Substitutions in a nanobody directed at a MerR family regulator

The target was a MerR family transcriptional regulator from Actinomycetes, possibly a single domain of it.

Target sequence: MSLSSVTFPGAGSFPFGPDEALFPISAVTELTGIAAHTLRGYERAGLLRPARTDGGMRLYSSNDLAVVRRAAALSGEGVNLAGIRRILALEAEVAALQGQIDALRLKLSGH

Starting nanobody, numbered sequentially along the chain: QVQLVESGGGSVQAGGSLRLSCAASGSVLKILSMGWYRQAPGKQRELVAAITYFGSTKYADFVKGRFTISRDNAKNTVYLQMNSLKPEDTAVYYCKATALLRRGGYTIEDYWGQGTQVTVSS

The predicted pose of the binder on its target:
Amino acid sequence: MSLSSVTFPGAGSFPFGPDEALFPISAVTELTGIAAHTLRGYERAGLLRPARTDGGMRLYSSNDLAVVRRAAALSGEGVNLAGIRRILALEAEVAALQGQIDALRLKLSGH
Amino acid sequence: QVQLVESGGGSVQAGGSLRLSCAASGSVLKILSMGWYRQAPGKQRELVAAITYFGSTKYADFVKGRFTISRDNAKNTVYLQMNSLKPEDTAVYYCKATALLRRGGYTIEDYWGQGTQVTVSS
Repeated sequence: MSLSSVTFPGAGSFPFGPDEALFPISAVTELTGIAAHTLRGYERAGLLRPARTDGGMRLYSSNDLAVVRRAAALSGEGVNLAGIRRILALEAEVAALQGQIDALRLKLSGH
Repeated sequence: QVQLVESGGGSVQAGGSLRLSCAASGSVLKILSMGWYRQAPGKQRELVAAITYFGSTKYADFVKGRFTISRDNAKNTVYLQMNSLKPEDTAVYYCKATALLRRGGYTIEDYWGQGTQVTVSS
């Protein structure tokens, strides 16, 4: 496993998917360096919708961590929360379209 | 950094039960998930069951309700209750933990136990 990046160990061997709720807010702050109040602000702005335990504790997925890191980077570039929401949505759409292109290219190669 | 100690393996007759335990110890911020894998001679290691710190579970298809994974987060211990054992369950069972650690920065790493033998005779 890489010690220099925020990647899950054994991505293909980890039995839970990238949307599995794994991290309490304290673990997210440790992994990202982003303060808890900022994370709650991201939730209020609609950038995150973490899962909840039966007791109401927030639980974040690895996909949520990626959103947190990206949002923090954009905030550091001076983008406000509304802009961050729009950029994240566009980036997700680009990724989805790129995936469609890759699938079509595979079909054209005879696979 | 993290040591996993399995226990509870042994020999039983088909239809019998065993309960495996795995305790994690060492310098760790949090155990995010734990699970059990098994390996029979000449076969690849395969997932049996896994559980997250907060209780989400995943079972291999071959388990079919015969095994139940549970955890005690206070003790960093995971349990596998194995019922209705079959000869094809014979294997070495390995505990795996995925842990959040501090090594200058924060990392997520996998750790494996030494394995415990389960033998089911017909």

Every structure and binding effect described here was predicted by computation, and none was measured.

The first mutant, Y106->F + I108->L, altered the nanobody's CDR3, where Y106 lay against target E30 and I108 against target F8, P9 and F23. It was predicted to bind far worse than the starting design. No reliable pose emerged, so the loss could not be traced to either substitution. The starting sequence remained the working design.

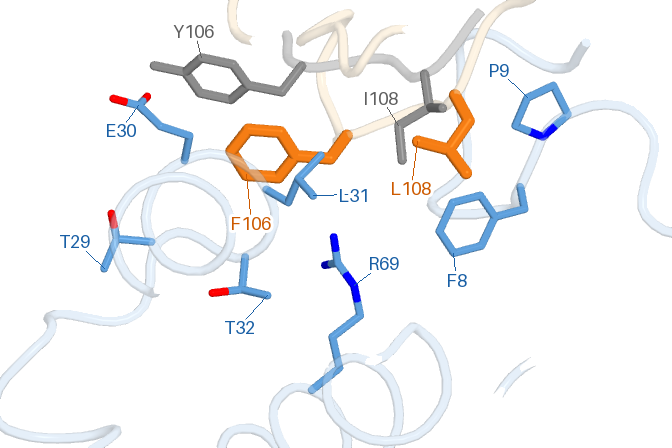
Y106->F + I108->L laid onto the starting pose near target F8, P9, E30 and L31, with old side chains in gray, new ones in orange and target residues in blue. Only one of the repeated predictions is pictured each time, with dashes for its possible hydrogen bonds; the text counts only contacts that most of the models share.

F54->G removed a CDR2 ring that touched target L22, P24, T53, M57 and L59. The modelled interface improved. Glycine only grazed target T53 and L59, but the neighboring nanobody Y53 now reached target M57, while framework L47 lost target P15. Despite its many contacts, the ring may have been an awkward fit, or glycine may have let the loop settle more comfortably. This mutant became the working design.

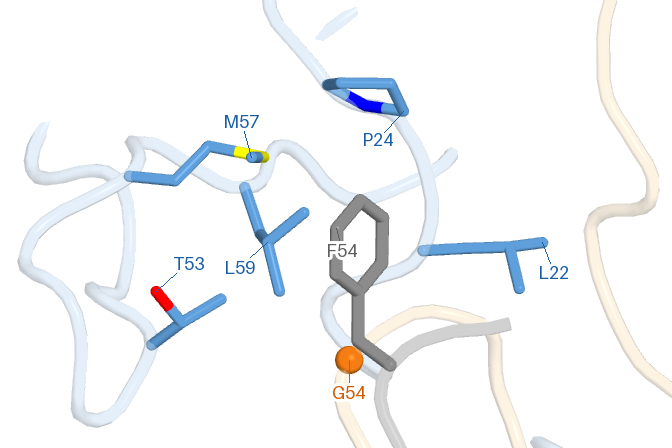
F54->G with target L22, P24, T53, M57 and L59.

T52->N replaced a CDR2 threonine nestled among target F16, E20 and L22. This was predicted to weaken binding greatly. Asparagine kept F16 and hydrogen-bonded to the backbone of target A21, but let go of E20 and L22. Elsewhere, nanobody S33 reached F16, and K58 formed a salt bridge with E20 as S56 lost its hydrogen bond to that residue. The new polar interactions apparently could not make up for threonine's close fit, and T52 stayed.

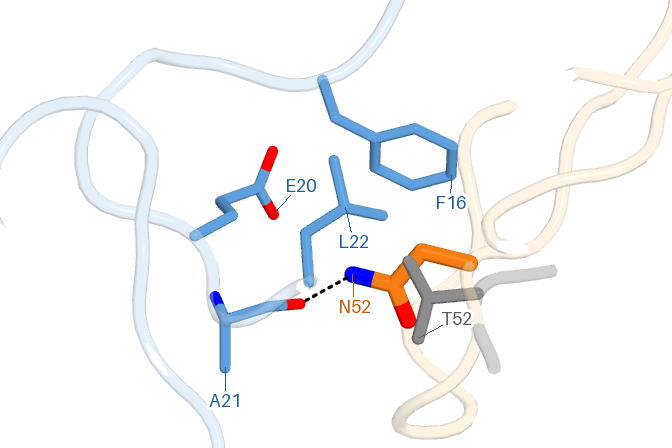
T52->N with target F16, E20, A21 and L22.

Y106->F was then made alone, removing the hydroxyl from the CDR3 ring beside target E30. Predicted binding was essentially unchanged, and the working design kept tyrosine. Phenylalanine rested on E30 too, suggesting that the hydroxyl contributed little. This cast suspicion on I108->L in the first mutant, although that substitution had not been isolated.

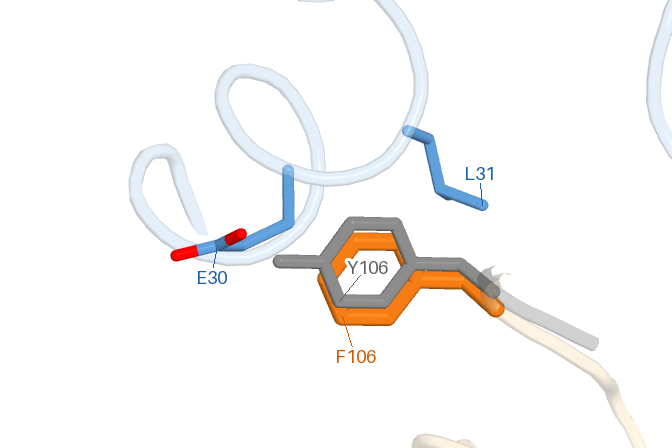
Y106->F with target E30 and L31.

A50->M lengthened a small CDR2 side chain facing target P15 and F16. The mutant came out behind in the prediction and was dropped. Methionine touched the same residues and found no new partner, so its extra bulk may simply have crowded a space that a methyl group already filled.

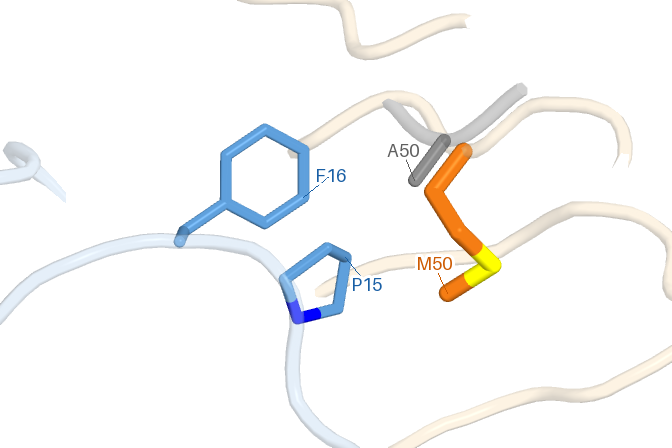
A50->M with target P15 and F16.

T52->L + D110->F put hydrophobic side chains at the CDR2 site touching target F16, E20 and L22 and at the CDR3 site touching target P9. The modelled interface deteriorated severely, and neither substitution was kept. Without a dependable pose, there were no contacts to show which was responsible.

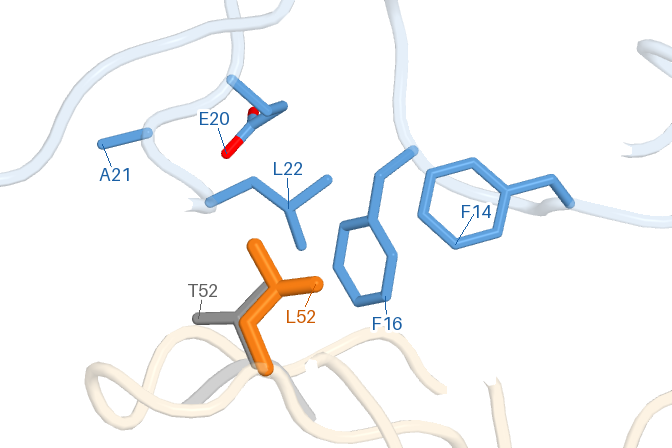
T52->L with target F14, F16, E20, A21 and L22.

T52->M + S56->N changed two CDR2 residues that met target E20: the threonine packed against it and against F16 and L22, while the serine hydrogen-bonded to it. The pair was predicted to bind much worse and was discarded. Again the nanobody could not be placed with confidence. Enlarging both side chains might have overfilled this region, but their separate effects were unknown.

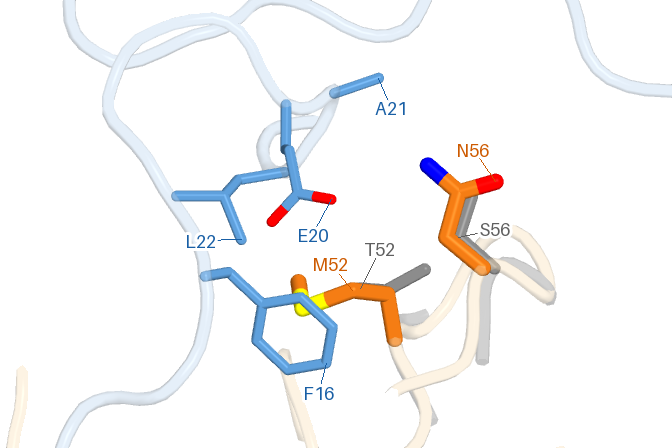
T52->M + S56->N with target F16, E20, A21 and L22.

Y53->I + G104->S combined a substitution in CDR2, where the tyrosine touched target M57, with one in CDR3, where the glycine had no lasting target contact. Together they were predicted to strengthen binding. Isoleucine lay against target L22 and L59, serine made no lasting contact either, and nanobody A50 lost target P15. An aliphatic side chain meeting two leucines was a plausible source of the gain, though an effect of serine on the CDR3 loop could not be excluded. Both substitutions joined F54->G in the working design.

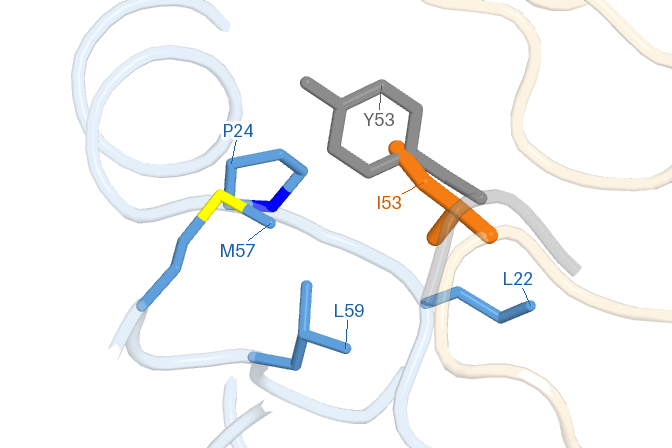
Y53->I with target L22, P24, M57 and L59.

T52->N was tried in this new setting, where the threonine still touched target F16, E20 and L22. The mutant was predicted to bind worse. Asparagine held F16 and L22 and bonded to the A21 backbone, but no longer packed against E20. Nanobody S33 gained target F16, A50 regained target P15, and I53 shifted from target L59 to P24. As before, asparagine seemed to rearrange its surroundings without matching threonine's fit, and it was not adopted.

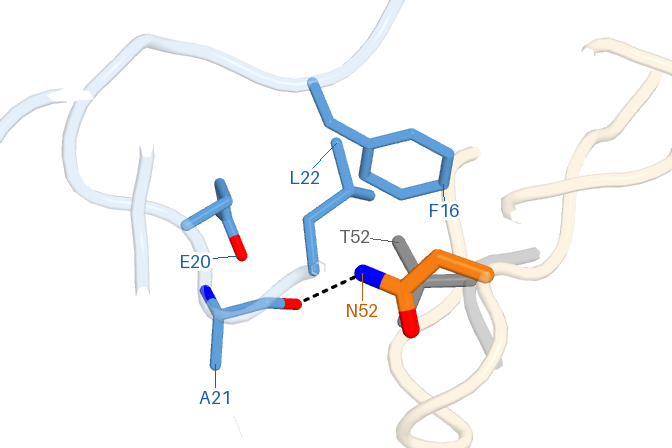
T52->N beside target F16, E20, A21 and L22.

I53->V shortened by one carbon the CDR2 side chain lying on target L22 and L59. The prediction showed no appreciable change. Valine retained L22 but lost L59, suggesting that the L59 contact was dispensable and that a compact, branched side chain against L22 sufficed. The working design kept isoleucine.

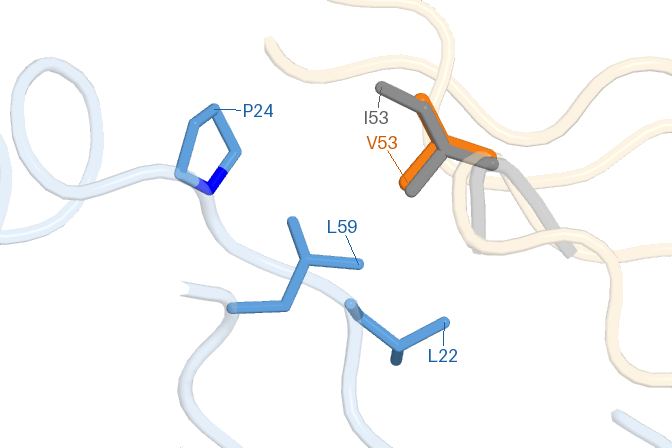
I53->V with target L22, P24 and L59.

I53->Y + I108->V replaced two isoleucines, one in CDR2 against target L22 and L59, the other in CDR3 against target V6, F8, P9 and F23. The mutant came out far behind in the prediction and was set aside. Tyrosine exchanged the leucines for target M57. Valine only brushed target V6, T7, P9 and F23, and nanobody D110 lost P9. The shorter side chain probably underfilled this hydrophobic patch, but the tyrosine may have shared the blame.

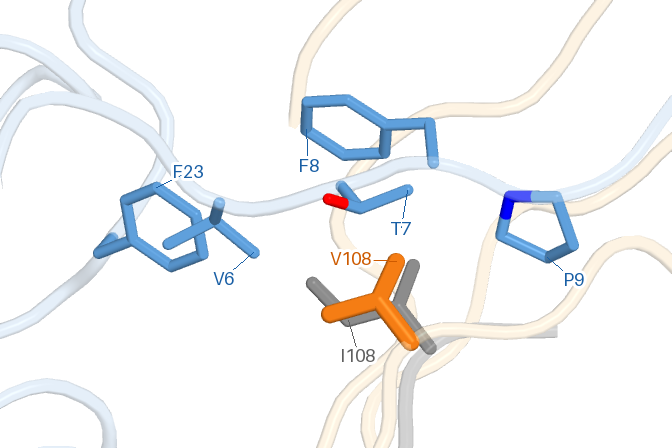
I108->V with target V6, T7, F8, P9 and F23.

D110->F exchanged a CDR3 carboxylate beside target P9 for an aromatic ring. It was predicted to weaken binding, so aspartate stayed. Phenylalanine actually reached more of the target, touching F8, P9, S13 and F14, and nanobody K96 gained a hydrogen bond to the S13 backbone. However, nanobody S33 lost F14. The ring may have disturbed the way this target loop sat against the nanobody, although the contacts alone did not explain the result.

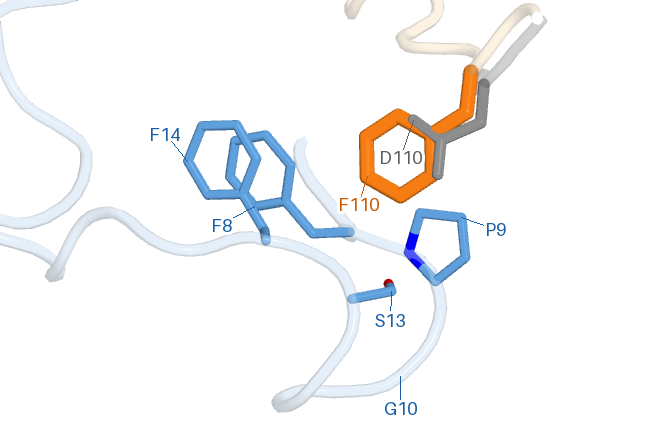
D110->F with target F8, P9, G10, S13 and F14.

K30->Y changed a CDR1 lysine that rested on target P24. The mutant was predicted to bind better. Tyrosine preserved that contact, extended to target A27 and hydrogen-bonded to target S26. A fairly rigid ring with a polar tip probably suited the start of this helix, where proline and alanine offered nonpolar surface beside a serine. Y30 was carried into the working design.

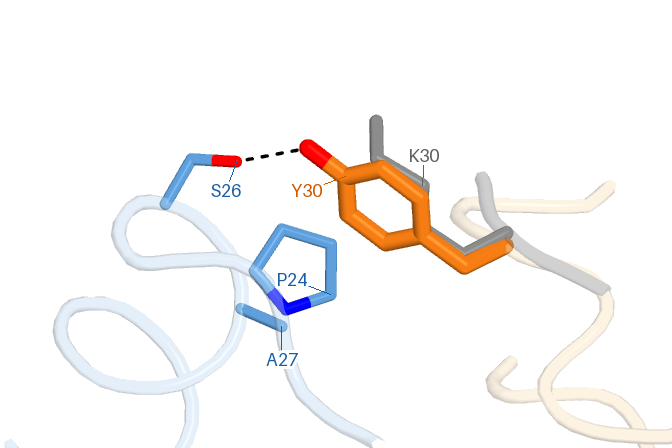
K30->Y with target P24, S26 and A27.

T52->N + T98->V altered the CDR2 threonine among target F16, E20 and L22 and a CDR3 threonine against target F14. The modelled interface deteriorated sharply, and both threonines were retained. Valine still touched F14, while asparagine again gave up packing on E20 and bonded to the A21 backbone. Nanobody S33 gained F16, and K58 traded its hydrogen bond to the target P15 backbone for a salt bridge with E20. Nanobody L100 also lost target A27 and L31. Since asparagine had been unfavorable alone, valine's share could not be judged.

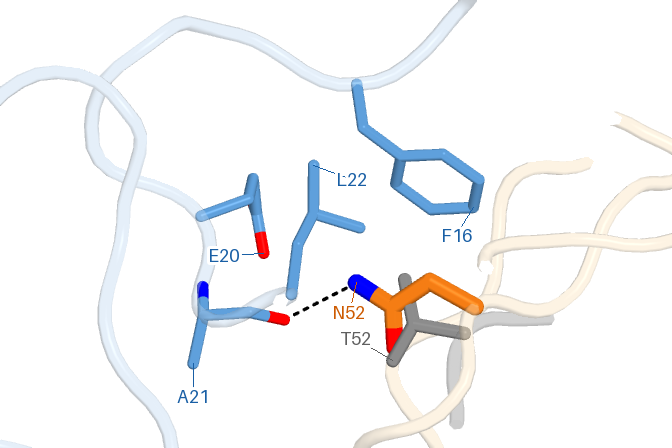
T52->N near target F16, E20, A21 and L22.

T52->N + K96->Q paired the same CDR2 substitution, amid target F16, E20 and L22, with replacement of a CDR3 lysine that only skimmed target S13 and P15. A large weakening of binding was predicted, and the mutant was dropped. Asparagine behaved as in the preceding mutant, and glutamine made no lasting contact. Nanobody Y37 and D110 gained hydrogen bonds to S13, but S33 moved from target F14 to F16 and K58 lost its bond to the P15 backbone. The added hydrogen bonds apparently did not compensate for the disturbed fit along this loop.

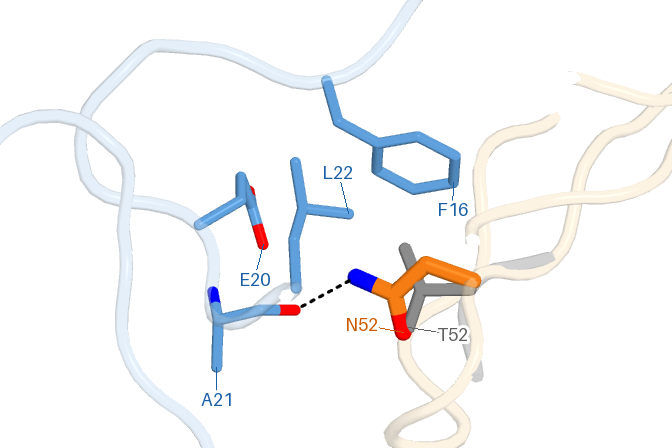
T52->N among target F16, E20, A21 and L22.

I53->Y + K96->Q replaced the CDR2 isoleucine on target L22 and L59, along with the CDR3 lysine at the fringe of target S13 and P15. This mutant came out behind in the prediction, leaving the working design unchanged. Tyrosine touched target P24 instead of the leucines, and glutamine again had no steady partner. Framework Y37 bonded to the S13 backbone, while nanobody S33 lost target F14. The result fitted a preference for an aliphatic residue at position 53 without isolating it.

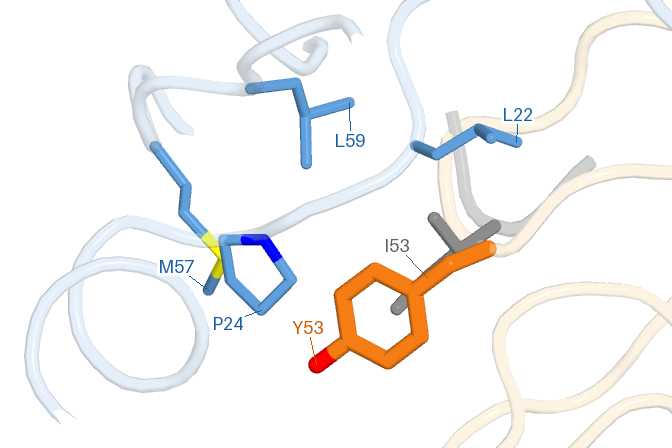
I53->Y with target L22, P24, M57 and L59.

T52->N + I53->Y changed adjacent CDR2 residues, the first touching target F16, E20 and L22, the second target L22 and L59. The pair was predicted to bind far worse and was not kept. Asparagine touched F16 and bonded to the A21 backbone, and tyrosine lay on target P24, so neither held L22. Nanobody S33 gained F16 and K58 formed its salt bridge with E20, but S56 lost its hydrogen bond to E20 and K58 lost target P15 altogether. Losing both the L22 packing and these neighboring anchors probably accounted for the decline.

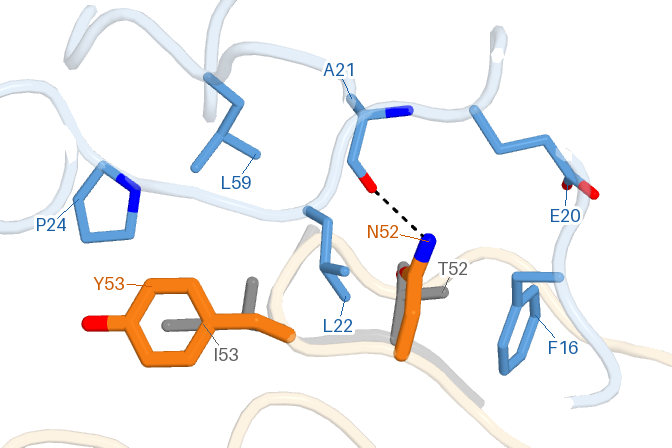
T52->N + I53->Y with target F16, E20, A21, L22, P24 and L59.

The best design overall carried K30->Y + Y53->I + F54->G + G104->S. It was predicted to bind far better than the starting nanobody, with a confidently modelled interface.

Final sequence: QVQLVESGGGSVQAGGSLRLSCAASGSVLYILSMGWYRQAPGKQRELVAAITIGGSTKYADFVKGRFTISRDNAKNTVYLQMNSLKPEDTAVYYCKATALLRRSGYTIEDYWGQGTQVTVSS

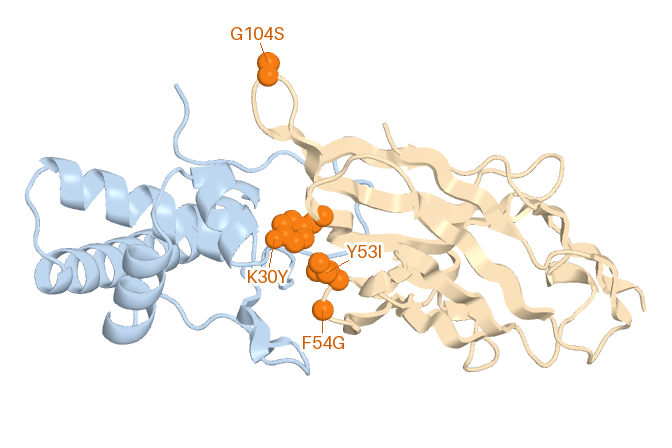
The final complex, with the target in pale blue, the nanobody in pale orange and the side chains that differ from the start as orange spheres.

For this target, the predictions favored close packing against its largely nonpolar N-terminal loops, supported by a few hydrogen bonds. In CDR2 they favored alanine at 50 against target F16, threonine at 52 among target F16, E20 and L22, isoleucine or valine at 53 against L22, and glycine over phenylalanine at 54. Nanobody S56 and K58 supplied hydrogen bonds to target E20 and the P15 backbone. In CDR1, tyrosine at 30 suited target P24, S26 and A27, while L32 met target L22 and F23 and S33 met target F14. In CDR3, the favored design kept isoleucine at 108 against target V6, F8, P9 and F23, and aspartate at 110 beside P9. Either tyrosine or phenylalanine served at 106 against target E30, while T98 covered target F14 and L100 covered target A27 and L31.

The predictions argued against methionine at 50, asparagine at 52 and phenylalanine at 110. They also discouraged leucine or methionine at 52, a return to tyrosine at 53, glutamine at 96 and leucine or valine at 108, although these were seen only in combinations. Additional contacts, hydrogen bonds and salt bridges were no guarantee of better predicted binding, particularly when they came at the expense of the existing fit around target F14, P15, E20 and L22.